# Minibinder interface with a YgjP-like metallopeptidase domain

Target, a YgjP-like metallopeptidase domain-containing protein from an unclassified Syntrophus: MIKKCEAVARAPLAVRPDTIELPALGESWRIDYLPTNTRRVGVMMEQPGRLTVYGAVADHGACLAVLKRWLKRRTREELVPWLAMLAGQGGFTFNEVLVRGQKTRWASCSSKGTISLSYKLLFLERHLVRYVLLHELCHTVCMNHSPRFWTLLSRYEPECRAIRRRMRGDWRRVPVWVEDTGN

Starting minibinder, 90 residues: MLAERFERRVGRESLEEHLAQLDSDVRYGLMSAEDAERMKAEFRAARGDPEELARLVLFVNRRYLPNIRYADYDGEFSPEEFEALERLYA

The two are predicted to dock like this:
């Protein structure tokens, strides 16, 4: 008799986090896992700096899923209004903004003016997030990375070339549990 | 069906989460502090009333957040559907 299928049951190998650091917001969160008799897993911010993940918390995959949904909400709550503020200050327009968990990009801008933000941006320092937001807004004017694009971006972020070089570095600031399960 | 879908989506967020969004809108200059306090009072009064809560969300989005009003919904509603919702709850 062969034992095989058990390897699939170890899909949530990523350890549930005990803390989440969000440098983009200057926030640090402790996470409590509270088993309850509900079948669903939920998350609530009971106090500043304190998250409670409650419900069927033995389901680690469900815990990670609800934490990713929480990250998505924080991105919509904080980064989307910030994008809108920067657009207004710079006279940029765009048609739509979406929040996603893109695998290989922090953000993108389509030719139709749809800006997509990754909730993984929350793990970058605030000035790097600002750079990414401005970078995408400049794409509403210049779709490529021509010298004109960099001239435009430098009007709003004079250090854009230095920041660009740093951002090629290590995106390992994103915790494994966010990357491991896909979006 | 559309109204029920929207009311259910808006209801995923607690009252406190709706109020926090208004605070963020003030912080980023999209809404005045005076308007935000007025809207918070209306959101509090709408507690337990999904139809009124949905109407308030649509009003805030249209009045204060025209460039980002779809972001909270991950593309779950098309621009045409939002236009229909705005008429439905007008």
């Amino acid at each position: 008799m062969i034992k095989k299928c058990e390897a699939v049951a170890r899909a949530p190998l990523a350890v549930r986090p005990d803390t989440i650091e969000l440098p983009a917001l200057g926030e640090s969160w402790r996470i409590d896992y509270l088993p309850t008799n509900t079948r669903r897993v939920g998350v609530m911010m009971e106090q500043p700096g304190r998250l409670t993940v409650y419900g069927a918390v033995a389901d680690h995959g469900a815990c990670l899923a609800v934490l990713k949904r929480w990250l998505k909400r924080r991105t919509r709550e904080e980064l989307v209004p910030w994008l809108a503020m920067l657009a207004g200050q710079g006279g940029f327009t765009f048609n739509e903004v979406l929040v996603r968990g893109q695998k290989t990009r922090w953000a993108s801008c389509s030719s139709k003016g749809t800006i997509s933000l990754s909730y993984k941006l929350l793990f970058l320092e605030r000035h790097l997030v600002r750079y990414v937001l401005l970078h995408e807004l400049c794409h509403t004017v210049c779709m490529n990375h021509s010298p004109r694009f960099w001239t435009l971006l430098s009007r709003y972020e004079p250090e854009c070339r230095a920041i660009r070089r740093r951002m090629r570095g290590d995106w390992r600031r994103v915790p494994v549990w966010v990357e491991d399960t896909g979006n | 069906m559309l109204a029920e879908r929207f009311e259910r989506r808006v209801g995923r967020e607690s009252l406190e989460e709706h109020l926090a969004q208004l605070d963020s809108d003030v912080r980023y200059g999209l809404m005045s502090a005076e308007d935000a306090e007025r809207m918070k009072a209306e959101f509090r009064a709408a507690r337990g009333d999904p139809e009124e809560l949905a109407r308030l969300v649509l009003f805030v989005n249209r009045r204060y957040l025209p460039n980002i009003r779809y972001a909270d919904y991950d593309g779950e509603f098309s621009p045409e559907e939002f236009e229909a919702l705005e008429r439905l709850y007008a």

The site comprised a helical stretch of the target, from K72 to M85, and the neighbouring loop and strand, from F94 to R100. The binder met it mainly with helix 2 and the loop spanning positions 67 to 74. Nothing was measured in the lab, and all structures and effects on binding were model predictions.

Every substitution was made in the binder. Each mutant was built on and compared with the parent sequence, meaning the best design up to that point.

## The loop beside target F94 and V97

Against the parent sequence, N67W was predicted to lose on binding. Binder N67 had rested against target F94, whereas the mutant had no reliable docked position. Tryptophan could in principle stack with phenylalanine, but this spot may have needed the size and polarity of asparagine.

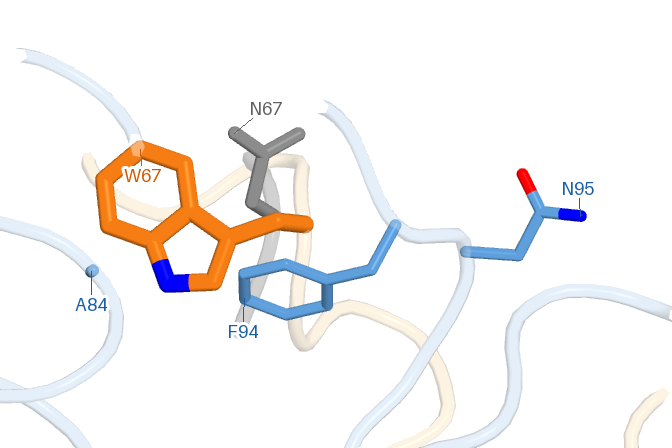
N67W near target A84, F94 and N95, with the old side chain gray, the new one orange and target residues blue. The close-ups each come from a single predicted structure, whose polar contacts are dashed; only those that persist from model to model count as bonds in the text.

For the D74K mutant, predicted binding deteriorated. Binder D74 had formed a salt bridge with target K72 and a hydrogen bond through its backbone to target R100. No dependable complex emerged with lysine, whose positive charge was probably a poor match for these basic surroundings.

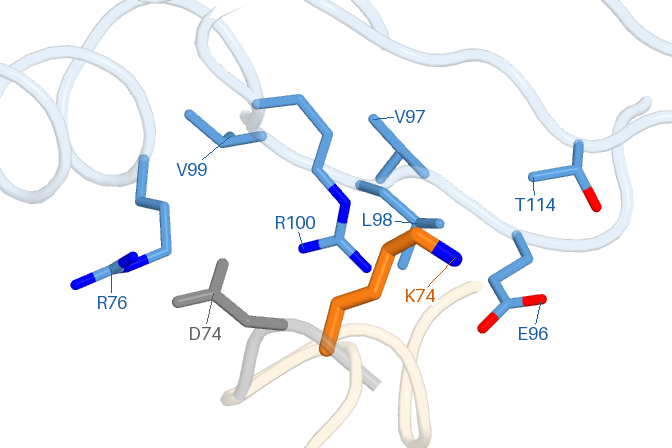
D74K laid onto the parent's pose, with target R76, E96 to R100 and T114.

After I68V, the binder was expected to bind about as before. Its loop residue I68 had lain against target V80, A84, F94 and V97. Valine, one carbon smaller, kept all but V80, while binder N67 lost touch with target F94. The hydrophobic patch apparently tolerated the trimming, but with no gain, I68 stayed.

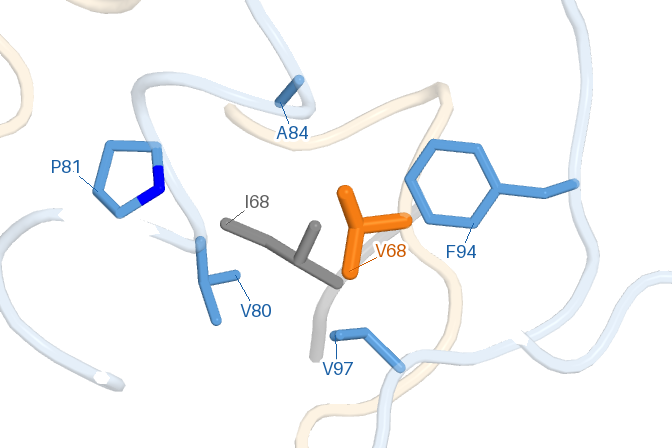
I68V with target V80, P81, A84, F94 and V97.

R9P/E13Q/N67V/A71M came out behind the parent sequence in predicted binding. Binder R9 had made no lasting target contact, while E13 had touched target R73, N67 target F94, and A71 target V80 and V97. The model could not place this mutant with confidence. A proline in helix 1 or crowding by methionine could have contributed, but the effects were not separable.

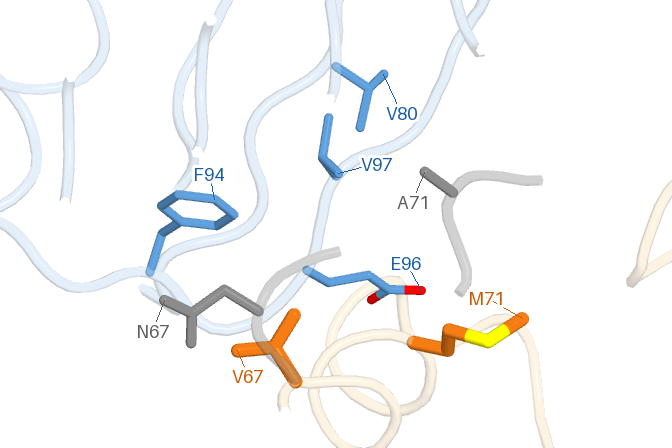
N67V and A71M laid onto the parent's pose, with target V80, F94, E96 and V97.

## Helix 2 and the loop near target R76

For E17Q/A20R/Y28I/D74L, modelled binding weakened. Binder E17 and D74 had paired with target R73 and K72, and binder A20 had only grazed target E77. Binder Y28 had covered target E78, P81, W82 and M85, with hydrogen bonds to E78 and R126. The mutant gave up both acids and the aromatic ring at once, and it found no convincing pose.

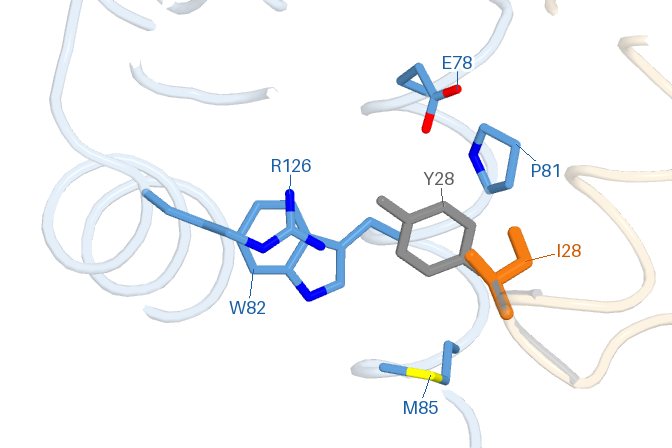
Y28I laid onto the parent's pose, with target E78, P81, W82, M85 and R126.

After D72N, the binder was predicted to bind much more tightly, and this mutant became the parent sequence. Aspartate and asparagine both lay against target R76, so that contact did not explain the gain. Nearby, binder D74 lost its salt bridge with target K72, pairing instead with target R76 and hydrogen-bonding to the backbone of target V99. Removing one of two closely spaced negative charges may have helped the loop settle.

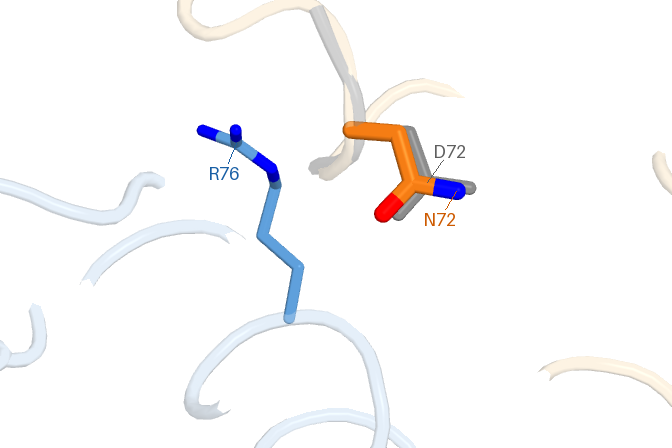
D72N with target R76.

Against the new parent, R27K/Y28W/N72H/D74E was predicted to lose heavily. It altered binder R27's salt bridge with target E78, the Y28 ring over target P81, and the N72 and D74 contacts with target R76. No trustworthy complex resulted. The charges at 27 and 74 and the aromatic character at 28 were all preserved, which suggested that length and shape mattered somewhere in this set.

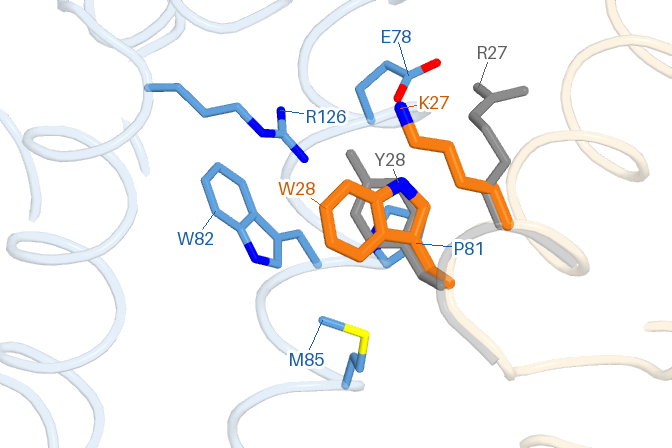
Y28W and R27K laid onto the parent's pose, with target E78, P81, W82, M85 and R126.

For E17L/S24D/R27A/D74S, computed binding fell sharply. Binder E17, R27 and D74 had formed salt bridges with target R73, E78 and R76, respectively, and binder S24 had hydrogen-bonded to the backbone of target E77. The mutant removed those charges and added an acid facing the target's glutamates. Any of these changes might have accounted for its uncertain placement.

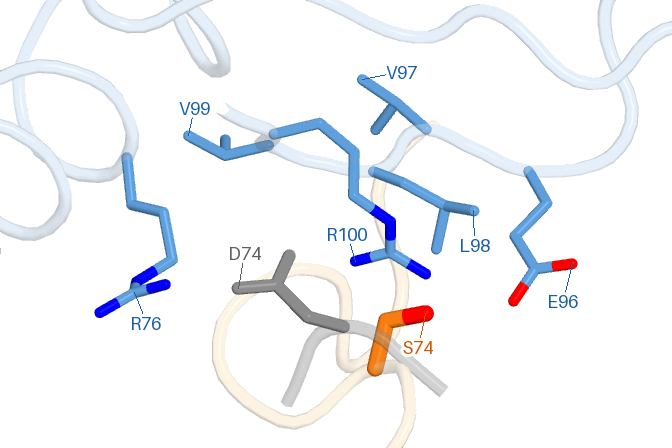
D74S laid onto the parent's pose, with target R76 and E96 to R100.

## Loop positions 67 to 74 and the helix 2 face

With D74L alone, the binder was expected to bind far more loosely, and it no longer docked reliably. Leucine resembles aspartate in shape but could supply neither the salt bridge with target R76 nor a side-chain hydrogen bond to target V99. Together with D74K, this pointed to a need for the carboxylate on this loop.

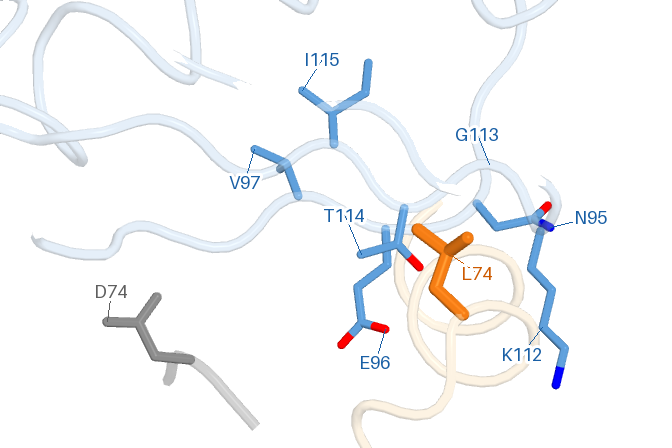
D74L laid onto the parent's pose, with target N95 to V97 and K112 to I115.

M1D/D25L/N67V/D74N fell far behind the parent sequence in predicted binding. Binder M1 had made no stable target contact, D25 had brushed target P81, and N67 had touched target F94. Asparagine at 74 could still form hydrogen bonds but lacked the charge to pair with target R76. That was one plausible reason why no clear pose emerged, although it was not tested alone.

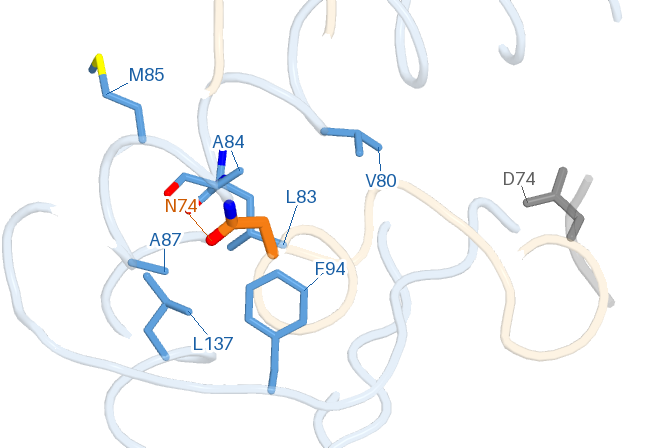
D74N laid onto the parent's pose, with target V80, L83, A84, M85, A87, F94 and L137.

For the Y70G mutant, predicted binding deteriorated greatly. Binder Y70 had made no persistent contact with the target, yet the mutant docked differently, with the G70 backbone hydrogen-bonded to target W150. Glycine makes a chain more flexible, so the tyrosine may have been holding the loop in shape.

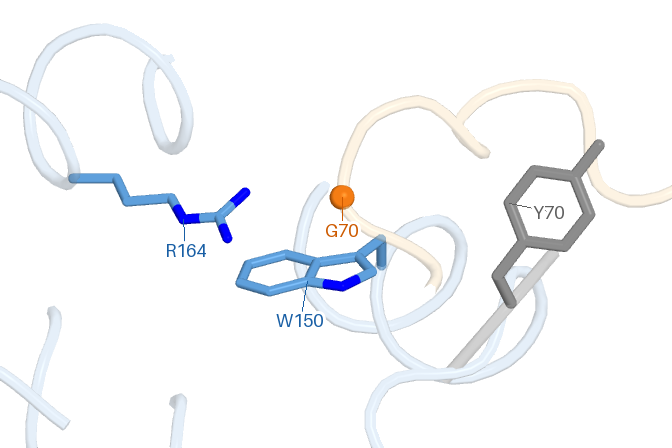
Y70G with the old binder laid onto the new pose, showing target W150 and R164.

After S24P/Y28F/L30A/N67S, modelled binding was much looser, and no credible pose remained. Proline removed the hydroxyl that had bonded to target E77 and risked kinking helix 2. Phenylalanine lacked the hydroxyl for target E78 and R126. Alanine offered less surface than leucine to target P81 and A84, and serine shortened the side chain beside target F94. No single cause could be assigned.

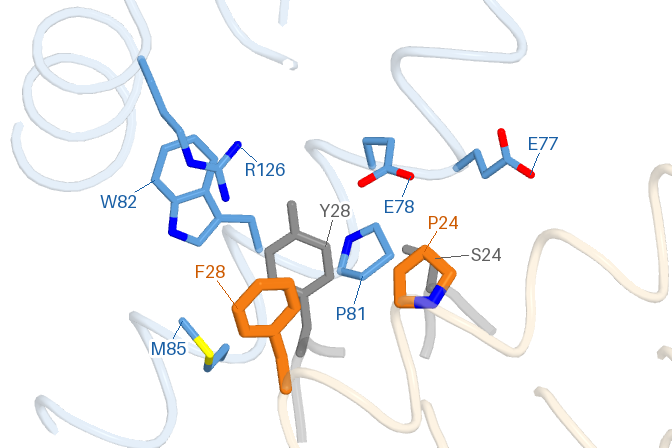
Y28F and S24P laid onto the parent's pose, with target E77, E78, P81, W82, M85 and R126.

## The interface rim and polar contacts at 24 and 67

Against the parent sequence, S14A/D25M/E51A/F82A was predicted to win by a wide margin, and all four substitutions were carried forward. Binder positions 14, 51 and 82 had no regular target contact before or after, and M25 only skimmed target P81, as D25 had.

The contact changes lay elsewhere. Binder L30 reached target M85, and binder N67 gained contact with target A87 and a hydrogen bond to the backbone of target F92. Binder Q21 left target E77, and binder I68 left target V80 and A84. The substitutions may have adjusted how the binder folded or sat, but none could be credited individually.

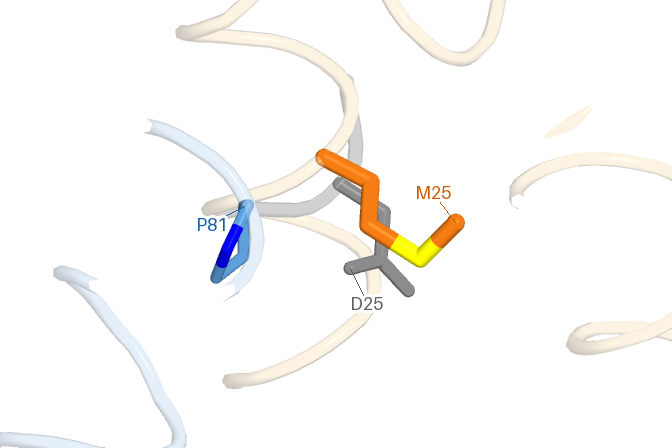
D25M with target P81.

For the S24A mutant, computed binding dropped steeply. Serine on helix 2 had hydrogen-bonded to the backbone of target E77, whereas alanine only brushed target E77, E78 and P81. Binder M25 moved onto target P81 and Y28 gained a hydrogen bond to target R126, but binder D74 lost its backbone bond to target R100. One small hydroxyl thus seemed to help position the whole interface.

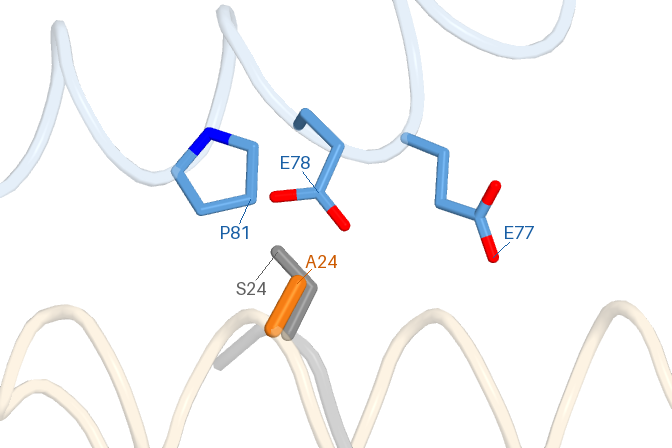
S24A with target E77, E78 and P81.

After R9F/S24T/R27E/Y28W, the binder was expected to bind far more weakly, and its position was unresolved. Binder R9 had lacked a consistent target contact. Threonine kept a hydroxyl at 24 but added a methyl near target E77, and glutamate at 27 set like charges together at target E78. Tryptophan enlarged the ring that had covered target P81, W82 and M85. The charge reversal was a plausible, unproven culprit.

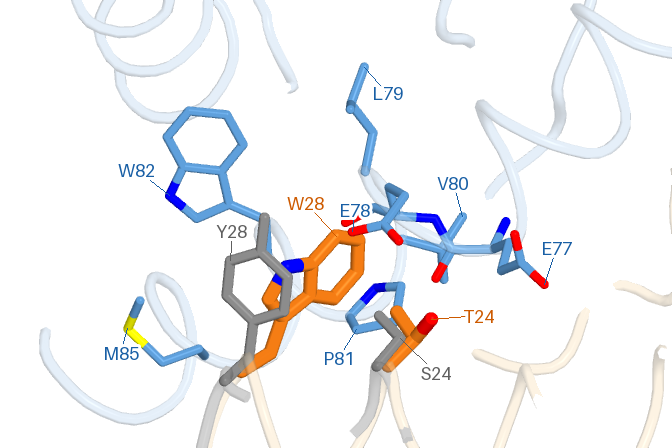
Y28W and S24T laid onto the parent's pose, with target E77 to W82 and M85.

N67A was predicted to lose badly against the parent sequence, and it yielded no reliable complex. Binder N67 had touched target A87, hydrogen-bonded to the backbone of target F92 and paired backbone to backbone with target F94. Alanine lacked the side-chain amide, as did tryptophan, valine and serine in earlier mutants, so that group probably helped anchor the loop.

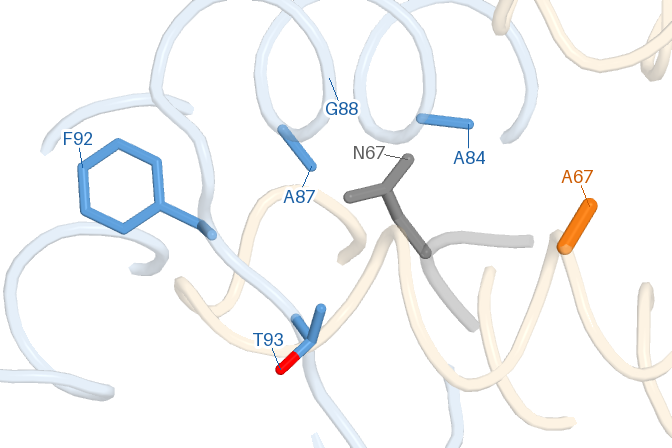
N67A laid onto the parent's pose, with target A84, A87, G88, F92 and T93.

## What the target wanted from a binder

The best design carried S14A/D25M/E51A/D72N/F82A. Its predicted binding was far better than that of the starting design, and its interface was modelled with confidence.

Final sequence: MLAERFERRVGREALEEHLAQLDSMVRYGLMSAEDAERMKAEFRAARGDPAELARLVLFVNRRYLPNIRYANYDGEFSPEEAEALERLYA

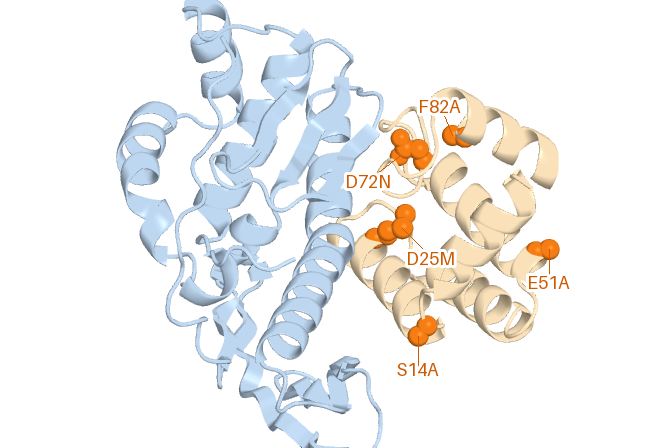
The final complex, with the target pale blue, the binder pale orange and side chains that differ from the start as orange spheres.

On binder helix 2, the predictions favored serine at 24 for the backbone of target E77. They also retained an acid at 17 for target R73, arginine at 27 for target E78, and tyrosine at 28 over target P81, W82 and M85. Just beyond the helix, binder L30 covered target P81, A84 and M85. Positions 17, 27, 28 and 30 were only changed in combinations, so their individual requirements were less certain.

In the binder loop, the predictions favored asparagine at 67 for the backbone of target F92 and a hydrophobic side chain at 68 against target F94. The backbones of binder R69 and Y70 paired with target F94 and N95. Neutral asparagine was favored over aspartate at 72, where it finally hydrogen-bonded to target E96. Aspartate was favored at 74, bridging target R76 and R100 and bonding to the backbone of V99.

The changes most clearly disfavored were removing the hydroxyl at 24, replacing the amide at 67, putting glycine at 70, and placing a basic or hydrophobic side chain at 74.